# Nanobody substitutions against a Streptomyces barstar family protein

The target is a barstar family protein from Streptomyces, possibly one domain of a longer chain.

Target sequence: MHIITAGGGVCLDELLPASGSVYVARLSGQDMPDEIATFQHFYEFLKFPEYFGWNWNAFYDCMRDLRWLSSDYHVLIIESAESILSEDDVAREEFFRTLLRVGQAWSYTKRPEGVTLSKLSVVLSCGTESASSLARWLGELQNPRKC

The site spans the strand from Val22 to Arg26, further strand residues Val75, Ile77 and Glu79, helical Phe45 and Leu69, and loops around Val10, Ser21 and Ser70.

The binder is a 126-residue nanobody, numbered sequentially rather than by an antibody scheme.

Starting sequence: QVQLQESGGGLVQAGGSLTLSCAVSGLTFSNYAMGWFRQAPGKEREFVAAINRDGDITYYTDSVKGRFTISRDNAKNTVFLQMNSLKPEDTAVYYCAAVRSTPNVFHFGPNGELYWGQGTQVTVSS

Co-folded model of the target and the binder:
Amino acid sequence: MHIITAGGGVCLDELLPASGSVYVARLSGQDMPDEIATFQHFYEFLKFPEYFGWNWNAFYDCMRDLRWLSSDYHVLIIESAESILSEDDVAREEFFRTLLRVGQAWSYTKRPEGVTLSKLSVVLSCGTESASSLARWLGELQNPRKC
Amino acid sequence: QVQLQESGGGLVQAGGSLTLSCAVSGLTFSNYAMGWFRQAPGKEREFVAAINRDGDITYYTDSVKGRFTISRDNAKNTVFLQMNSLKPEDTAVYYCAAVRSTPNVFHFGPNGELYWGQGTQVTVSS
């Protein structure tokens, strides 16, 4: 998962398709104020199948699959990442925990000899002041402190 | 009838530069994302660069970053690939591609619904 600072557009020249096809979806955290809106946004732009169950387990299952997109690489850009589920802290935590699990699942994908592996890159774009806070918060999600 | 016509290929010394152009007709160019792919002998076609319909988002494969620049001119229905610091490994047939897109989604690849050009040969000698 990549966090970048953006001033209005997204330059993806640092993203790394080696060969093959690329599917790019650009989403906005401003369109993800609540759980249902978030699922609708992903369903539309990542073309989730009609059997999508509209819950976090179904979201995870679709996000770790993506084979219906028929692409070797997948790039998900979420602009205004500070706005994702800004009105629902519980759902926001679940969303990011789920994305971290998805990223881990994709990192275990074996590379066939001489063939480009299917990969998922998630790019979170946010304001300069929000980027450090978001990175720290994501780090705490992966390694929560205990009292 | 949709046509994509590449030009600007040729033979060039390593370290040299070329500009590829792709003139597009038979579609509403501003509704299409554009890209460049290449295929070296004995290899699969690989993605090189893409630009979204508005020109504000660009993508490059890792091996060309900092050396190649994709751009478009919607008034001329043309996409360009500026290739600098060319290497023998850049030798390939270069293909222009167009895909109908929205502001939010585009997909380049041999599996997508793409319009393809005929290709132009780029040969980089050492």

Every structure and every statement about binding here comes from computation, not experiment. Each mutant is built on and compared with the baseline, the best design so far. The first baseline is the starting nanobody, which the model cannot place reliably on the target.

## D56A/T58I/F108H

D56A/T58I/F108H is predicted to weaken binding. It removes a charge and a hydroxyl from CDR2 and puts a more polar ring in CDR3. Neither design docks convincingly, so no contact explains the drop.

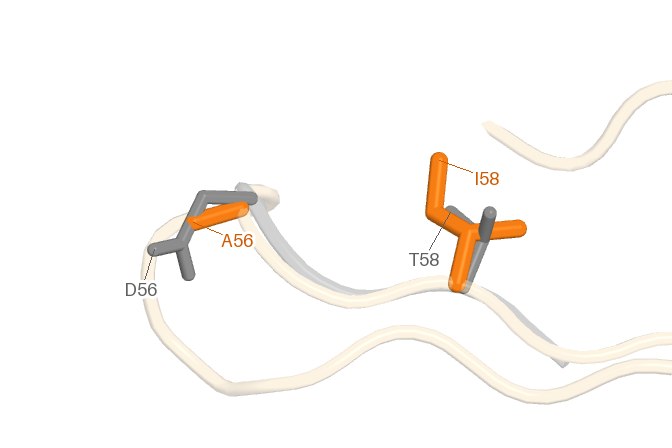
T58I and D56A, with the old binder overlaid on the new pose and no target residue near enough to draw; close-ups show old side chains in gray, new ones in orange and target residues in blue. These views use one predicted model apiece and draw its polar contacts as dashes; the text follows the consensus of the predictions, so the two can differ.

## N104M

The N104M variant is expected to bind less tightly than the baseline. A flexible, nonpolar side chain replaces an amide in CDR3, and the placement stays uncertain.

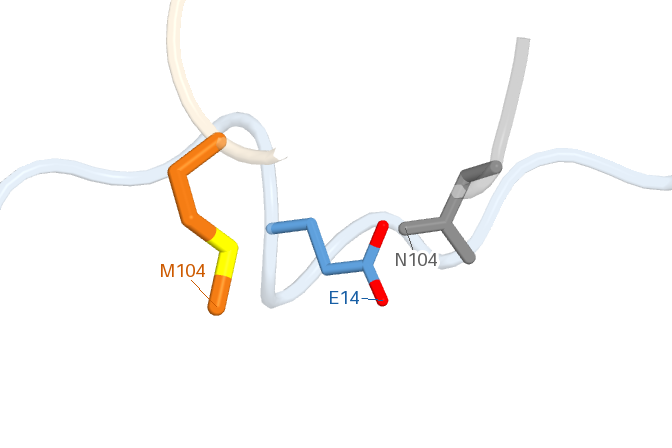
N104M near target Glu14, with the old binder overlaid on the new pose.

## V105E/P110E/G112H

For V105E/P110E/G112H, the predicted strength of binding shrinks. CDR3 gains two acids and a histidine but no dependable pose, and the three effects cannot be separated.

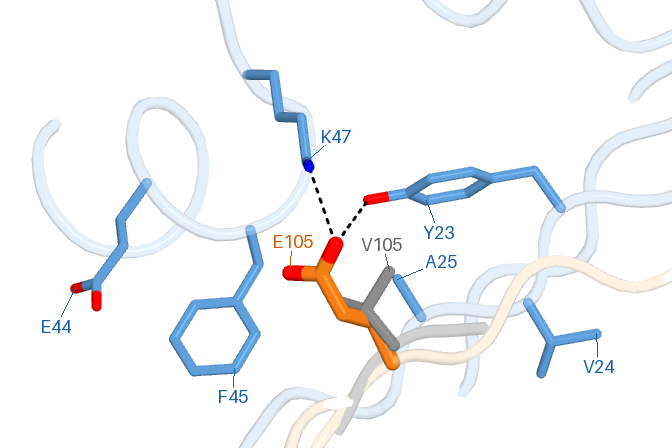
V105E with target Tyr23, Val24, Ala25, Glu44, Phe45 and Lys47.

## N104V

N104V weakens modelled binding. Like methionine, the smaller, branched valine leaves the docking unresolved, so neither hydrophobic replacement helps at this CDR3 position.

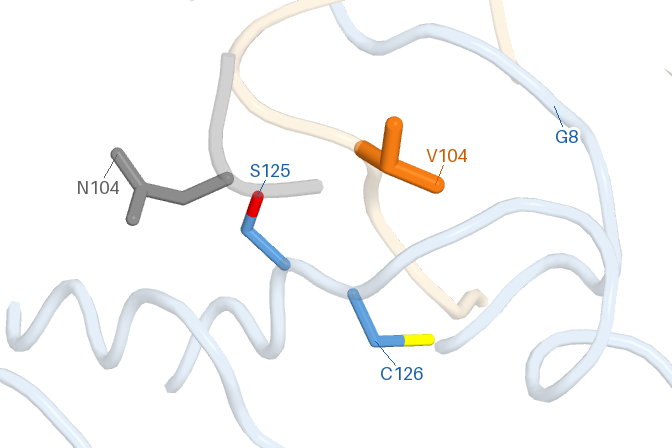
N104V near target Gly8, Ser125 and Cys126, with the old binder overlaid on the new pose.

## F106M

The F106M variant should, by the computation, bind less tightly than the baseline. This CDR3 side chain stays hydrophobic but loses its ring, and there are no trustworthy contacts to compare.

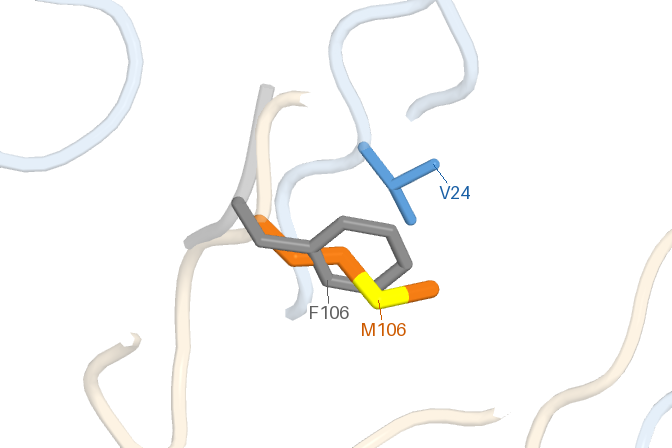
F106M beside target Val24.

## R53W/V105Q/P110E

For R53W/V105Q/P110E, computed binding strength falls. CDR2 trades a positive charge for a bulky ring while CDR3 becomes more polar. Again no pose is reliable, and the starting nanobody remains the baseline.

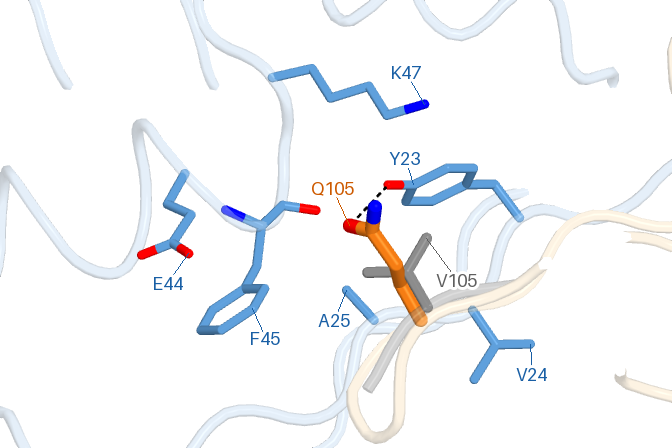
V105Q with target Tyr23, Val24, Ala25, Glu44, Phe45 and Lys47.

## N52S

N52S is predicted to improve binding. The nanobody now has a credible pose, in which Ser52 of CDR2 only grazes target Arg26. So light a contact hardly explains the gain, though the smaller side chain may help CDR2 settle against the target. N52S becomes the baseline.

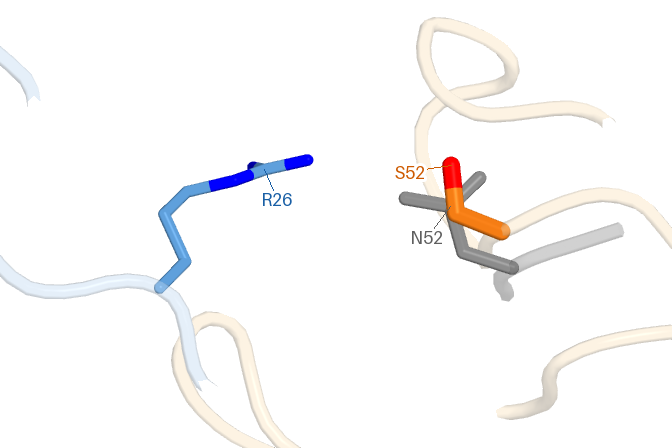
N52S beside target Arg26.

## V105Q

The V105Q variant is expected to bind far less tightly than the baseline. Binder Val105 rests against target Tyr23 and Phe45, and with glutamine the reliable pose disappears. A longer, polar side chain probably fits this aromatic patch poorly.

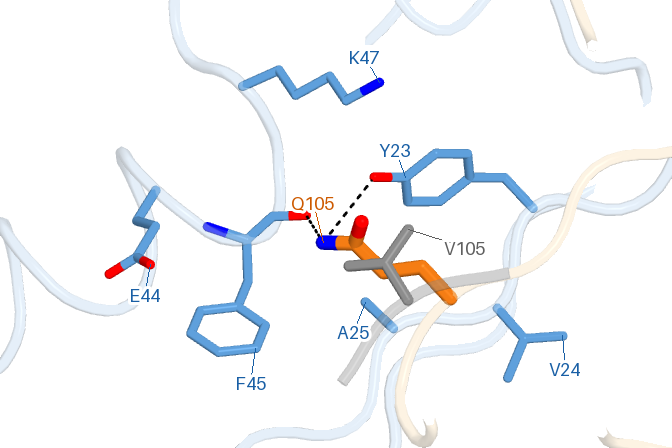
V105Q with target Tyr23, Val24, Ala25, Glu44, Phe45 and Lys47.

## V105E

For V105E, predicted binding strength shrinks sharply, and the docking again becomes uncertain. Burying a carboxylate against target Tyr23 and Phe45 would be costly. Since neutral glutamine also fares badly, the loss of compact hydrophobic packing is the likelier common cause.

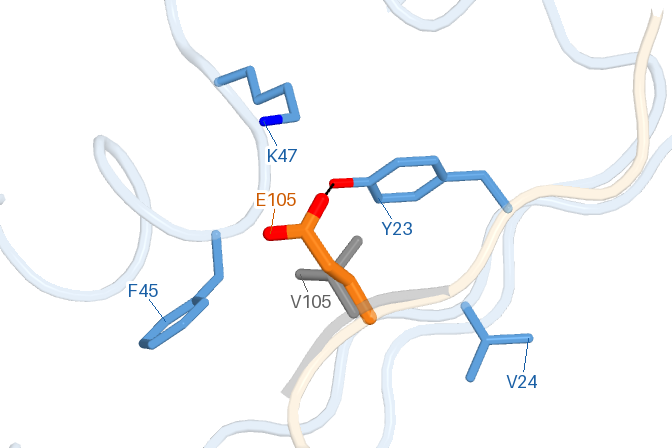
V105E with target Tyr23, Val24, Phe45 and Lys47.

## D56G

D56G improves modelled binding. In CDR2, Asp56 forms a salt bridge with target Arg26 but also lies near the negative charge of target Glu79. Glycine removes both interactions and keeps the backbone hydrogen bond to target Val10, while binder Val105 gains contact with target Ala25. Relief from repulsion, or added loop flexibility, may outweigh the lost bridge. The baseline is now N52S/D56G.

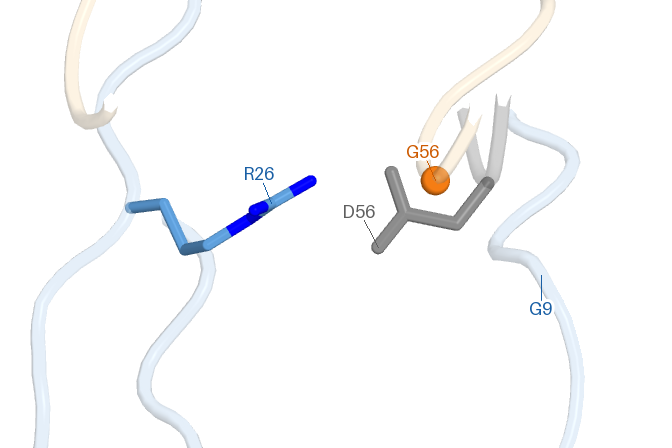
D56G with target Gly9 and Arg26.

## G56D/Y59I/P103R

The G56D/Y59I/P103R variant is predicted to bind far more tightly than the baseline. In CDR2, Tyr59 lies against target Leu12, Leu16 and Val22, whereas Ile59 meets Leu12, Val24 and Val75, an aliphatic cluster that plausibly suits its branched shape. The restored Asp56 regains its bridge to target Arg26 and its proximity to Glu79, but the backbone bond from this position to Val10 is lost. In CDR3, Pro103 only brushes target Arg26, and Arg103 puts a like charge beside it, which would ordinarily be unfavorable.

Elsewhere, framework Phe47 gains packing against target Val22, and binder His107 gains a hydrogen bond to the backbone of target Ser70. Binder Asp54 loses its salt bridge to target Arg26, binder Ile57 its packing on target Leu12, and binder Thr58 its backbone bond to Leu12. This mutant alone cannot apportion the credit. All three substitutions carry forward, making the baseline N52S/Y59I/P103R.

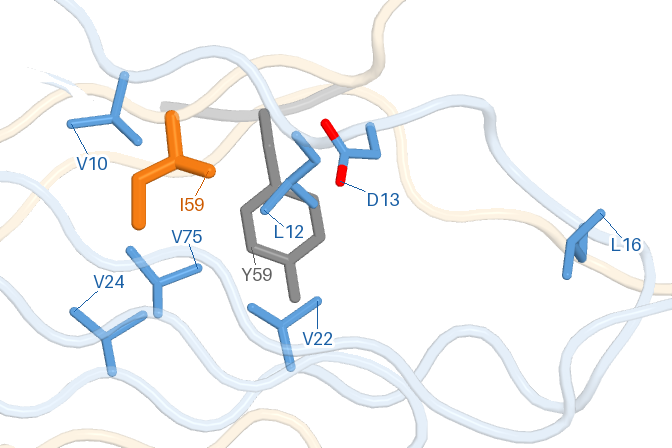
Y59I with target Val10, Leu12, Asp13, Leu16, Val22, Val24 and Val75.

## I59T/F106Y/G109S

For I59T/F106Y/G109S, computed binding strength drops steeply, and no reliable pose survives. In the baseline, binder Ile59 occupies the aliphatic cluster, Phe106 both packs against and pairs backbones with target Val24, and Gly109 skims target Ser21. Each substitution adds a hydroxyl, which may be unwelcome at the two hydrophobic contacts, but none is tested alone.

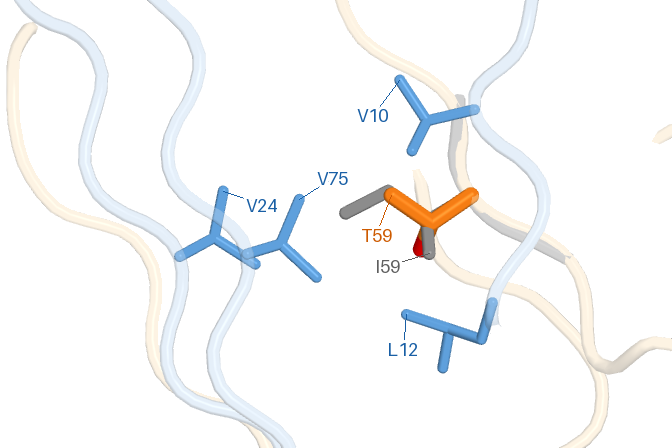
I59T with target Val10, Leu12, Val24 and Val75, with the variant overlaid on the earlier design's pose.

## R103K

R103K is predicted to weaken binding greatly. Lysine keeps the positive charge but makes only glancing contact with target Arg26, and binder Thr58 recovers its backbone bond to target Leu12. Both changes look benign, so the contacts do not explain the loss. Charge alone is evidently not what favors arginine.

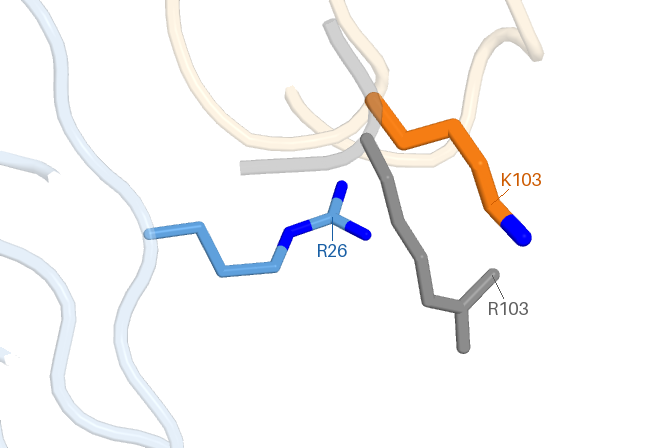
R103K beside target Arg26.

## V105S/F108Y/P110K

The V105S/F108Y/P110K variant is expected to bind much less tightly than the baseline, and its placement is uncertain. In the baseline, binder Val105 covers target Tyr23, Ala25 and Phe45, Phe108 pairs backbones with target Val22, and Pro110 lightly touches target Ser70. A polar serine at 105 fits the pattern of glutamine and glutamate, although the other two substitutions may contribute.

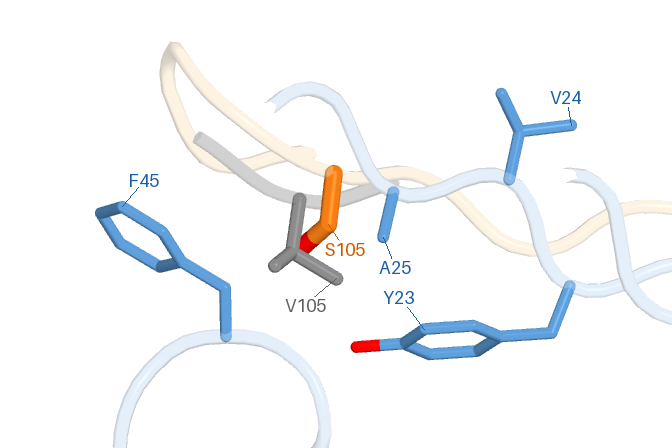
V105S with target Tyr23, Val24, Ala25 and Phe45.

## I59Y

For I59Y, predicted binding strength shrinks markedly. Tyrosine keeps contact with target Leu12 but exchanges Val24 and Val75 for Leu16 and Val22. Binder Thr58 regains its backbone bond to target Leu12, yet binder Phe47 loses target Val22 and binder Val105 loses target Ala25. This single reversion shows that Ile59 matters in this background, perhaps because the larger ring keeps neighboring residues from seating closely.

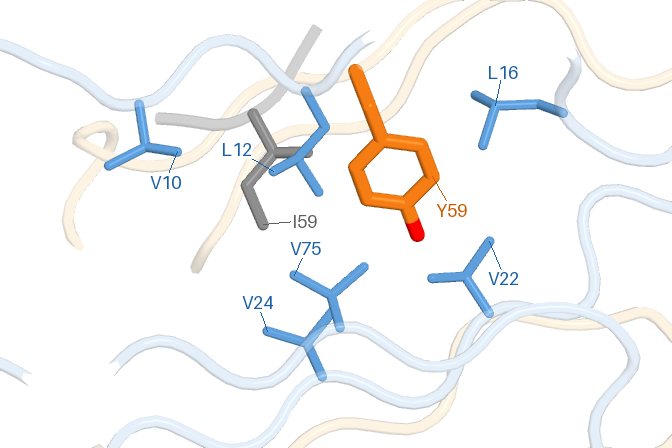
I59Y with target Val10, Leu12, Leu16, Val22, Val24 and Val75.

## F106S

F106S greatly weakens modelled binding and leaves no dependable pose. Serine could in principle keep the backbone bond to target Val24, but it cannot replace the ring's packing there. That packing probably helps hold CDR3 against the strand.

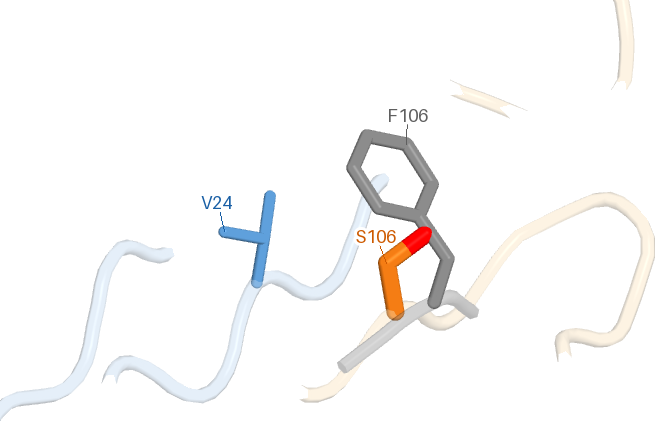
F106S beside target Val24.

## The resulting design

The best design overall is N52S/Y59I/P103R. Its interface is modelled with confidence, and it is predicted to bind far better than the starting nanobody.

Final sequence: QVQLQESGGGLVQAGGSLTLSCAVSGLTFSNYAMGWFRQAPGKEREFVAAISRDGDITIYTDSVKGRFTISRDNAKNTVFLQMNSLKPEDTAVYYCAAVRSTRNVFHFGPNGELYWGQGTQVTVSS

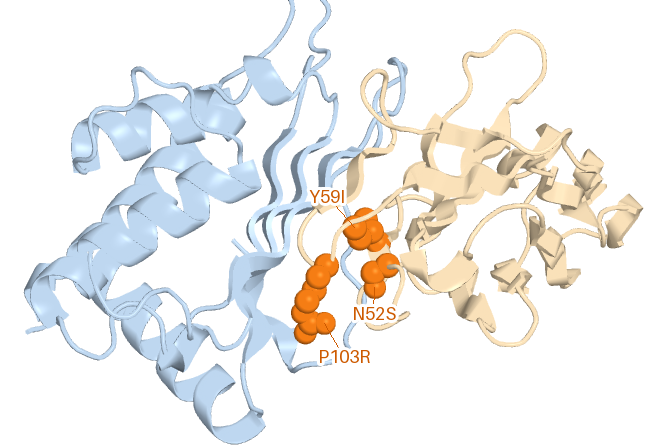
The whole final complex, with the target in pale blue, the binder in pale orange and side chains that differ from the start as orange spheres.

## What the target wants from a binder

The predictions favor backbone pairing reinforced by hydrophobic packing. In CDR3, binder Asn104, Phe106 and Phe108 form backbone hydrogen bonds with target Arg26, Val24 and Val22, respectively, while His107 hydrogen-bonds to target Ser70 and Ser71. Binder Thr58 and framework Tyr60 pair with the target loop around Val10.

Among the side chains tried, the predictions prefer compact, nonpolar valine at binder position 105, facing target Tyr23, Ala25 and Phe45. They prefer phenylalanine at 106, over target Val24, and branched, aliphatic isoleucine at 59, against target Leu12, Val24 and Val75. Near target Arg26 they favor serine over asparagine at 52 and arginine over lysine at 103, for reasons the contacts leave unclear. Position 56 is unsettled, since glycine helps in one background and aspartate returns only alongside other substitutions.

The predictions argue against polar or charged residues at 105, a small polar residue at 106, tyrosine at 59, and treating lysine as interchangeable with arginine at 103.